# Redesigning a minibinder against a bacterial anti-sigma factor antagonist

Target, a bacterial anti-sigma factor antagonist: MKIVDEIKNDVVIIKLEGKVMGGPDATIFYGKLHEYVDAGKKKVIIDLSGVEWMSSVGLGMLISALTTMKNKGGELKLTGVTKTIQSLLTITRLMTIFESHDSIDDAIKTFK

Starting binder: SMSPRVRRFARRLAGMTPAETEAAMFDNLGRIFDYLEKNPGDPEGQEVQDLIDMRLLAVRKLLQ

The predicted pose of the binder on its target:
């Protein structure tokens, strides 16, 4: 898994690329998220447009990021969900848990 | 309505810490994925639906 992150208009954008399998990559992801949260960031977008597949640990990683942001008074949104990941979220009934948008720009407009 | 298995899990969940709740969420996710891999034509079977229900209860508790 490759992780690329940036800040746009006070919104943290974390792009995941490839297969999200957990392990060392999950440690890097959590580390980046906590650094942004410690810096006071309240708005996170996870860009899944480059994600080919996600393991159970990878999906758990997204849920944990959501709960972390909610518990800190922030918001986490998804963008770029592919057909494969959409099917996974649908089968596991997680579509109601995550707020998903077609693009980063669409998601940015929804933050308060 | 919850199955008896899910209802029993809901009772156990009430006594769990946040760390225990998260561990249960990951465990249920792993079991869901194992089931779907072994049973690709049966994503709506009672076994996997019970696991999904239990995982959602854990997620909702973590979100409070």
């Amino acid at each position: 898994m490759k992780i690329v992150d940036e800040i746009k208009n006070d919104v943290v954008i974390i792009k995941l690329e490839g297969k999200v399998m957990g392990g060392p990559d999950a440690t890097i992801f959590y580390g980046k998220l906590h650094e942004y949260v410690d810096a006071g960031k309240k708005k996170v977008i996870i860009d899944l447009s480059g994600v080919e597949w996600m393991s159970s640990v990878g999906l758990g990683m997204l849920i944990s990021a959501l709960t972390t942001m909610k518990n800190k008074g922030g918001e986490l949104k998804l963008t770029g969900v592919t057909k494969t990941i959409q099917s996974l979220l649908t089968i596991t009934r997680l579509m109601t848990i995550f707020e998903s948008h077609d693009s980063i720009d669409d998601a940015i407009k929804t933050f308060k | 309505s919850m199955s008896p298995r899910v209802r029993r899990f809901a009772r156990r969940l009430a006594g769990m810490t946040p760390a225990e709740t998260e561990a249960a969420m990951f465990d249920n996710l792993g079991r869901i994925f194992d089931y779907l891999e072994k049973n690709p034509g049966d994503p709506e079977g009672q076994e996997v639906q019970d696991l999904i229900d239990m995982r959602l209860l854990a997620v909702r508790k973590l979100l409070q």

Every structure and binding outcome here was predicted by computation, and none was measured.

## Step 1: Ile52→Met

Ile52, in the binder's third helix, rested against target Thr92 and Arg93. With methionine there, the complex was predicted to be far looser than with the baseline, the starting design. No reliable binding mode emerged. Methionine is similarly hydrophobic but unbranched and more flexible, so isoleucine's compact shape probably mattered.

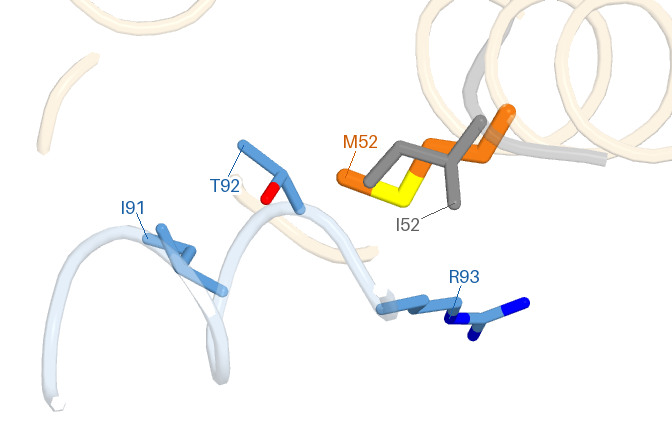
Ile52→Met near target Ile91, Thr92 and Arg93, with the old side chain gray, the new one orange and target residues blue. Throughout, dashed lines are the polar contacts of just the one model drawn; the text counts only contacts that most of the models share.

## Step 2: Phe33→Leu

Phe33, in the binder's second helix, lay against target Ser55, Ser56, Leu59 and Leu88. The computed verdict on leucine was strongly detrimental, and the binder's placement became uncertain. Leucine is smaller and lacks a flat ring, so it may have been unable to span this patch.

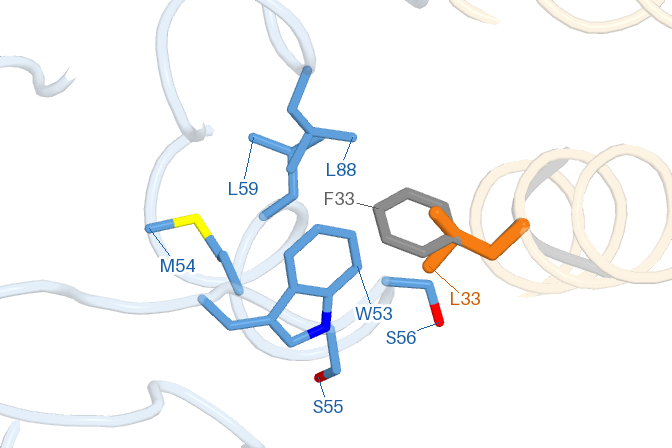
Phe33→Leu overlaid on the earlier pose, near target Ser55, Ser56, Leu59 and Leu88.

## Step 3: Met25→Phe and Arg55→Tyr

Binder Met25, in helix 2, touched target Gly60 and Ile63. Binder Arg55, in helix 3, hydrogen-bonded to the target's Thr92 backbone and leaned on Thr92 and Leu94. The pair was predicted to make a much worse binder, with no dependable pose. Either rigid ring could have fitted poorly where a flexible chain had been.

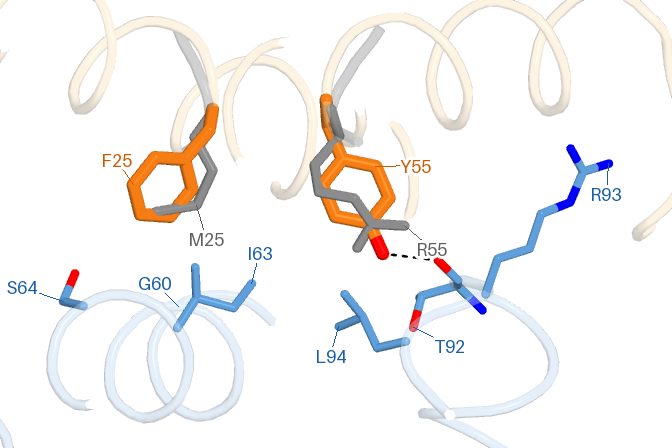
Met25→Phe and Arg55→Tyr with target Gly60, Ile63, Thr92 and Leu94.

## Step 4: Glu22→Gln and Phe33→His

Binder Glu22, in helix 2, hydrogen-bonded to target Ser64, while Phe33 covered the patch around target Leu59 and Leu88. With both replaced, modelled binding was greatly diminished and the pose was unresolved. Histidine's smaller, polar ring may have suited those leucines badly, though losing glutamate's charge could also have contributed.

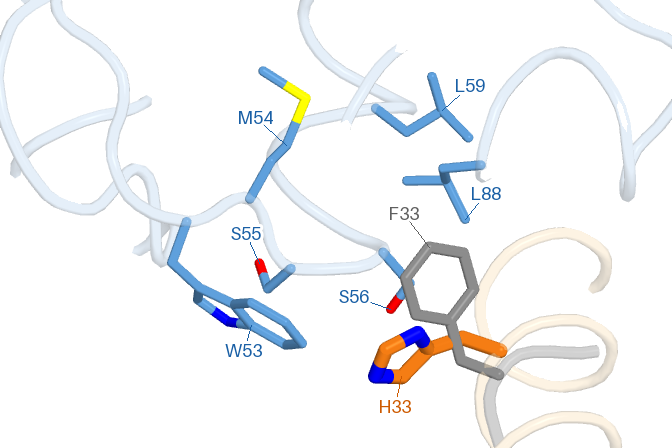
Phe33→His among target Ser55, Ser56, Leu59 and Leu88.

## Step 5: Gly30→Tyr and Leu56→Trp

Binder Gly30, in helix 2, only grazed target Ser56, and binder Leu56, in helix 3, sat against target Arg93. This mutant's predicted binding fell sharply.

Tyr30 still hardly reached the target, while Trp56 contacted target Arg93, Leu94 and Ile97. However, binder Ile52 and Arg55 stopped packing against target Thr92, and binder Asp53 lost its salt bridge to target Arg93. The added bulk may have displaced helix 3, though neither substitution was tested alone.

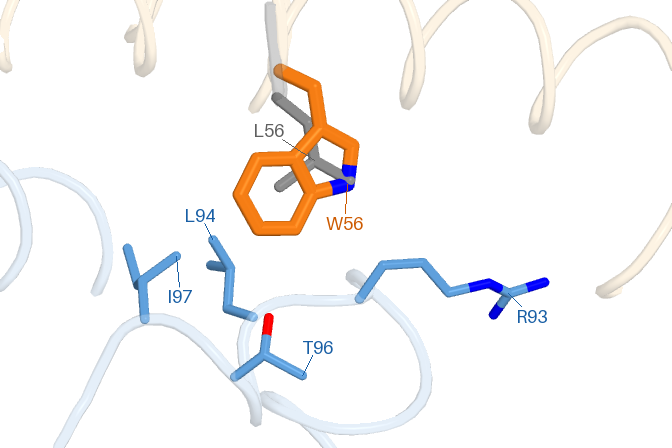
Leu56→Trp beside target Arg93, Leu94 and Ile97.

## Step 6: Phe26→Asn

Binder Phe26, in helix 2, covered target Val57 and Gly60. With asparagine installed, the binder was expected to be far inferior, and it found no convincing pose. Glycine leaves room on a helix surface for a broad ring to lie close, and a small polar amide probably could not replace that packing.

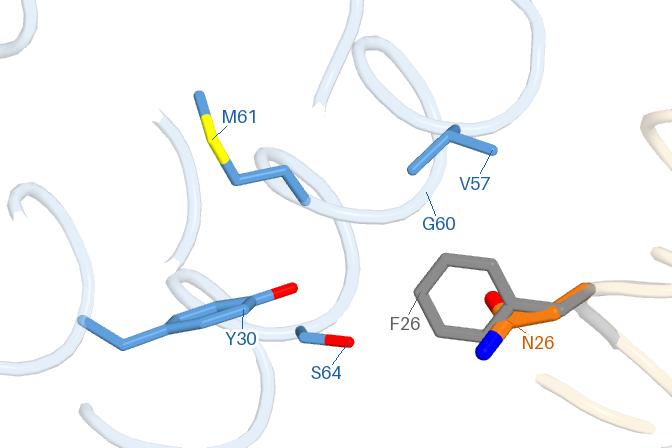
Phe26→Asn overlaid on the earlier pose, near target Val57, Gly60 and Met61.

## Step 7: Glu22→Asp and Leu63→Phe

Binder Glu22 bonded to target Ser64, and Leu63, at the end of binder helix 3, nestled against target Leu66, Thr67 and Lys70. The predicted complex was much looser than the baseline's, with no trustworthy geometry. Aspartate may have been too short to reach the serine, phenylalanine too bulky, or both.

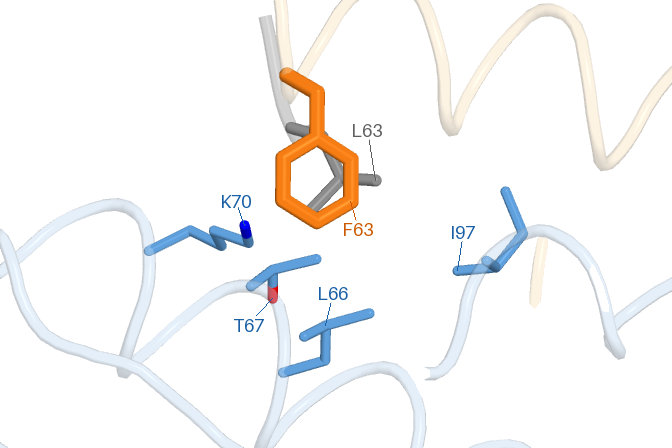
Leu63→Phe overlaid on the earlier pose, near target Leu66, Thr67 and Lys70.

## Step 8: Ile32→Lys and Leu36→Glu

In binder helix 2, Ile32 brushed target Thr92 and Leu36 rested on target Ile91. The computed verdict was heavily detrimental, and the binder could not be placed reliably. Both substitutions put a charge where a hydrophobic side chain had been, which is likely to be costly beside an isoleucine or within the binder's own core.

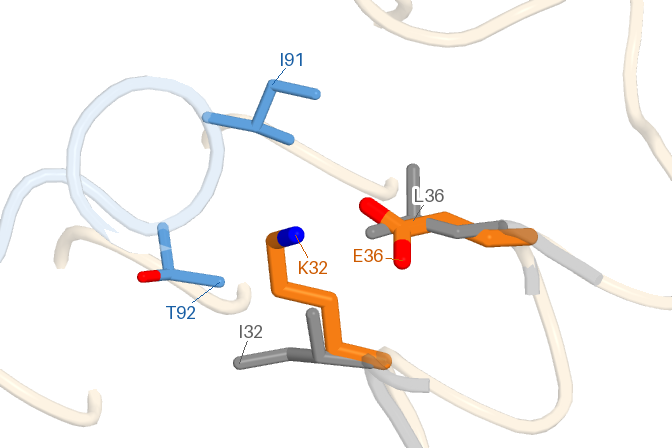
Ile32→Lys and Leu36→Glu overlaid on the earlier pose, near target Ile91 and Thr92.

## Step 9: Phe33→Lys and Leu63→Arg

Binder Phe33 and Leu63 both contacted target leucines, Leu59 and Leu88 for the former and Leu66 for the latter. This variant was modelled as a far worse binder, without a settled pose. Burying either charge would plausibly be unfavorable, and Arg63 might also have been repelled by target Lys70.

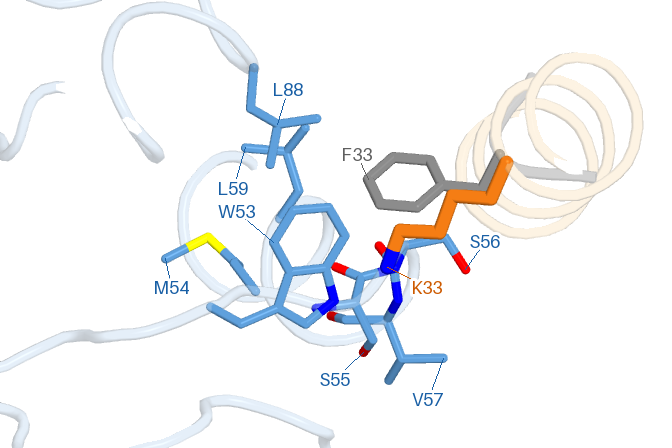
Phe33→Lys overlaid on the earlier pose, near target Ser56, Leu59 and Leu88.

## Step 10: Leu62→Pro

Binder Leu62, late in helix 3, touched target Thr67. In the presence of proline, predicted binding dropped steeply and no clear pose remained. Proline cannot donate a backbone hydrogen bond, so it may have distorted the helix end that also carries binder Leu63.

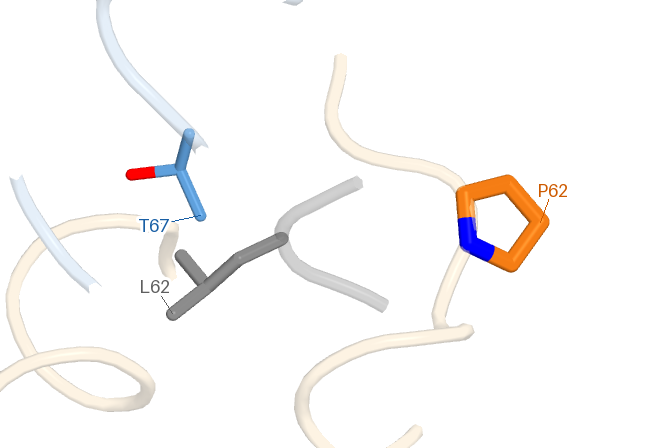
Leu62→Pro overlaid on the earlier pose, beside target Thr67.

## Step 11: Ala19→Glu and Asp53→Glu

Binder Ala19, in helix 2, had no consistent target contact, while Asp53, in helix 3, formed a salt bridge with target Arg93. The mutant's predicted binding was roughly preserved, and the baseline stayed. Glu19 made no steady contact either, and Glu53 only skimmed the arginine. That salt bridge therefore seemed dispensable, at least with a negative charge still nearby.

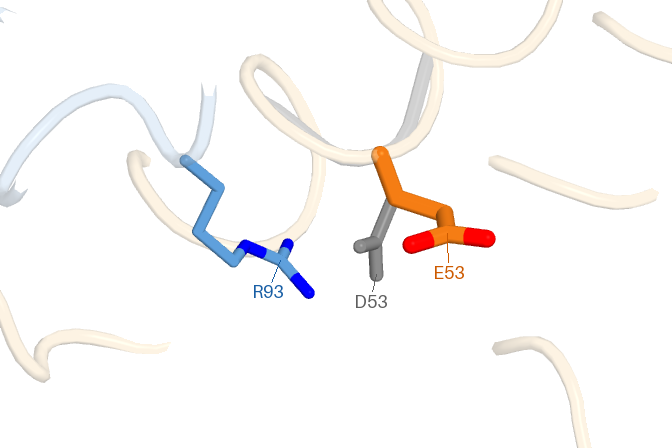
Asp53→Glu next to target Arg93.

## Step 12: Phe33→Met and Ile52→Tyr

Binder Phe33 lay on the target's Leu59 and Leu88 patch, and Ile52 on target Thr92 and Arg93. With both substitutions installed, the binder was expected to be much weaker, and its docking was uncertain. Each position had already resisted a gentler change on its own, so a poor fit at either was plausible.

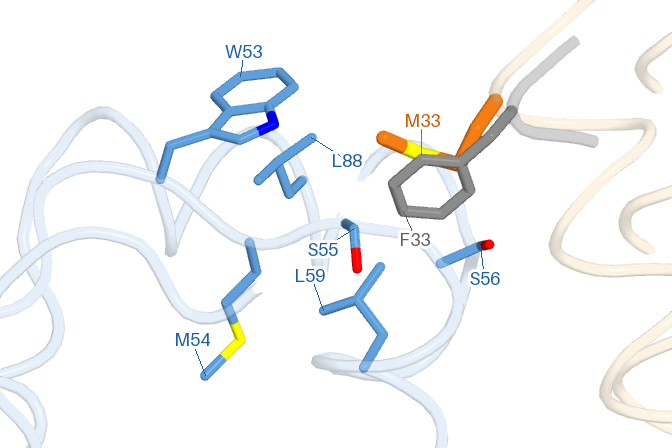
Phe33→Met among target Ser55, Ser56, Leu59 and Leu88.

## Step 13: Pro18→Arg and Leu56→Gln

Binder Pro18, in helix 2, made no lasting target contact, and Leu56 leaned on target Arg93. The resulting complex was predicted to be tighter, and this variant became the baseline.

Arg18 lightly touched target Thr67, Thr68 and Asn71. Gln56 grazed target Arg93, Leu94 and Ile97, while binder Arg55 stopped packing against target Thr92. These faint contacts did not explain the gain. Glutamine may have suited the partly polar surroundings of the target's arginine, but the credit belonged to the pair.

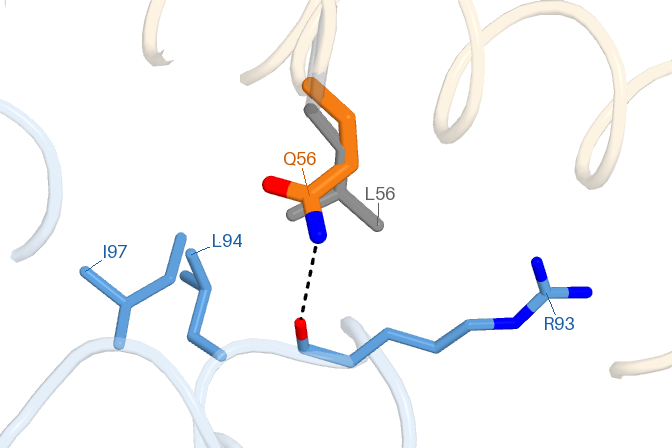
Leu56→Gln near target Arg93, Leu94 and Ile97.

## Step 14: Pro43→Ala

Pro43, in a binder loop, made only glancing contact with target Ile91. The computed verdict on alanine was inconsequential, so it was not carried forward. Ala43 settled against that isoleucine, and binder Leu29 gained contact with target Ser56. These additions were apparently too minor to matter.

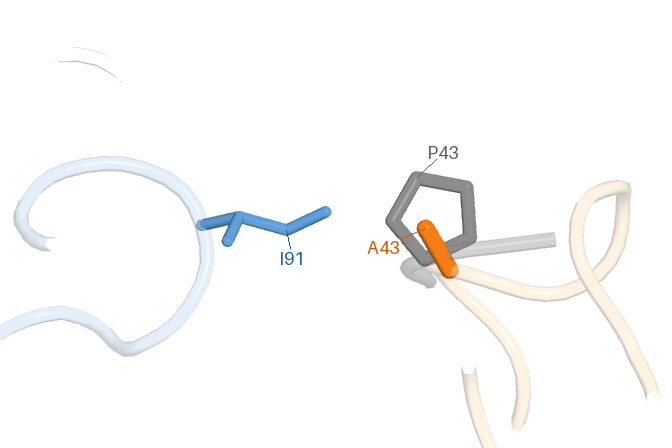
Pro43→Ala beside target Ile91.

## Step 15: Leu63→Phe

Binder Leu63, which lay against target Leu66, Thr67 and Lys70, was changed alone this time. The prediction was a worse binder than the baseline. Phenylalanine kept the same partners, but binder Asp53 lost its salt bridge to target Arg93. Since that bridge had seemed dispensable in step 11, its loss may simply have signalled that the larger ring shifted helix 3.

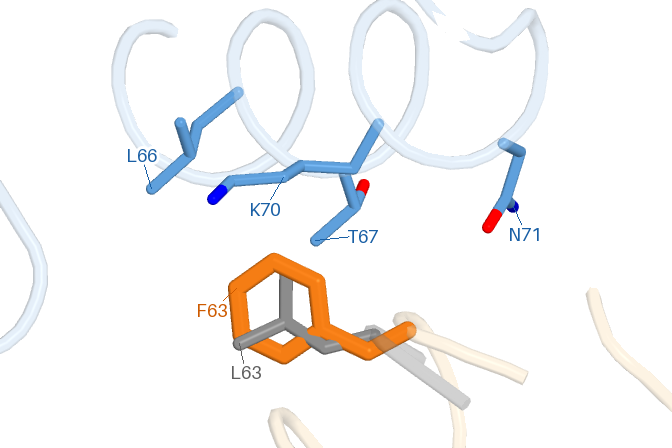
Leu63→Phe against target Leu66, Thr67 and Lys70.

## Step 16: Arg55→Met

In the baseline, binder Arg55 hydrogen-bonded to the target's Thr92 backbone and contacted target Leu94. With methionine, modelled binding was enhanced, and the substitution was kept.

Met55 packed against both target Thr92 and Leu94. Binder Gln56 took over hydrogen bonding to the Thr92 backbone and moved against target Arg93. A flexible, uncharged chain probably suited the leucine while letting glutamine satisfy the backbone. It also removed a positive charge near the target's arginine.

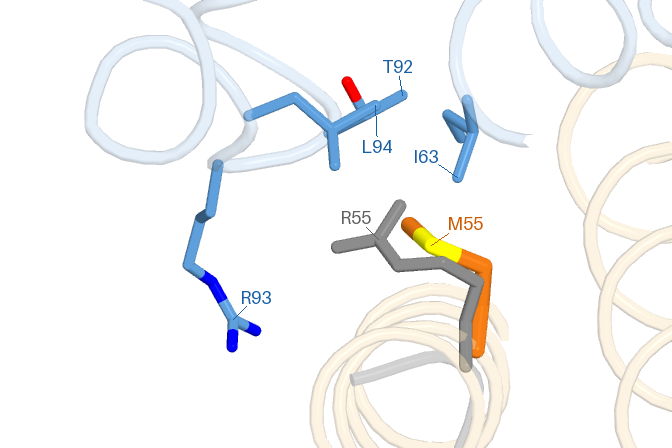
Arg55→Met with target Ile63, Thr92, Arg93 and Leu94.

## What this target wants from a binder

The best design carried Pro18→Arg, Arg55→Met and Leu56→Gln. It was predicted to bind far better than the start, with a confidently modelled interface.

Final binder: SMSPRVRRFARRLAGMTRAETEAAMFDNLGRIFDYLEKNPGDPEGQEVQDLIDMMQLAVRKLLQ

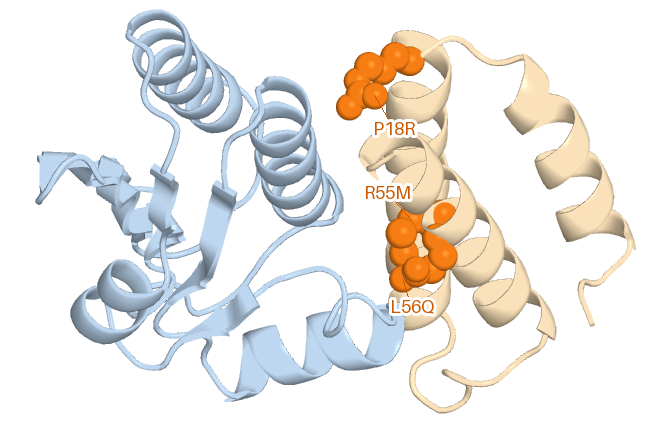
The final complex, with the target pale blue, the binder pale orange and the substituted side chains as orange spheres.

On binder helix 2, the predictions favored phenylalanine at 26, over target Val57 and Gly60, and at 33, against target Trp53, Ser55, Ser56, Leu59 and Leu88. Binder Met25, Leu29 and Leu36 extended that hydrophobic face, and Glu22 bonded to target Ser64. These four were never varied alone, so their individual needs remained less certain.

On binder helix 3, the predictions favored branched Ile52 and flexible, nonpolar Met55 against the target's Thr92 to Leu94 stretch. Beside them, Gln56, which arrived together with Arg18, hydrogen-bonded to the backbone of target Thr92 and Arg93. Binder Gln49 and Asp53 also engaged that arginine, although the salt bridge seemed negotiable. Farther along, binder Val59, Leu62 and Leu63 lined the target helix from Ile63 to Lys70, with leucine preferred to phenylalanine at binder position 63.

The predictions argued against shrinking either phenylalanine or putting proline in helix 3. Variants that added rings along that helix or charges at hydrophobic contacts also fared poorly, though most carried a second substitution.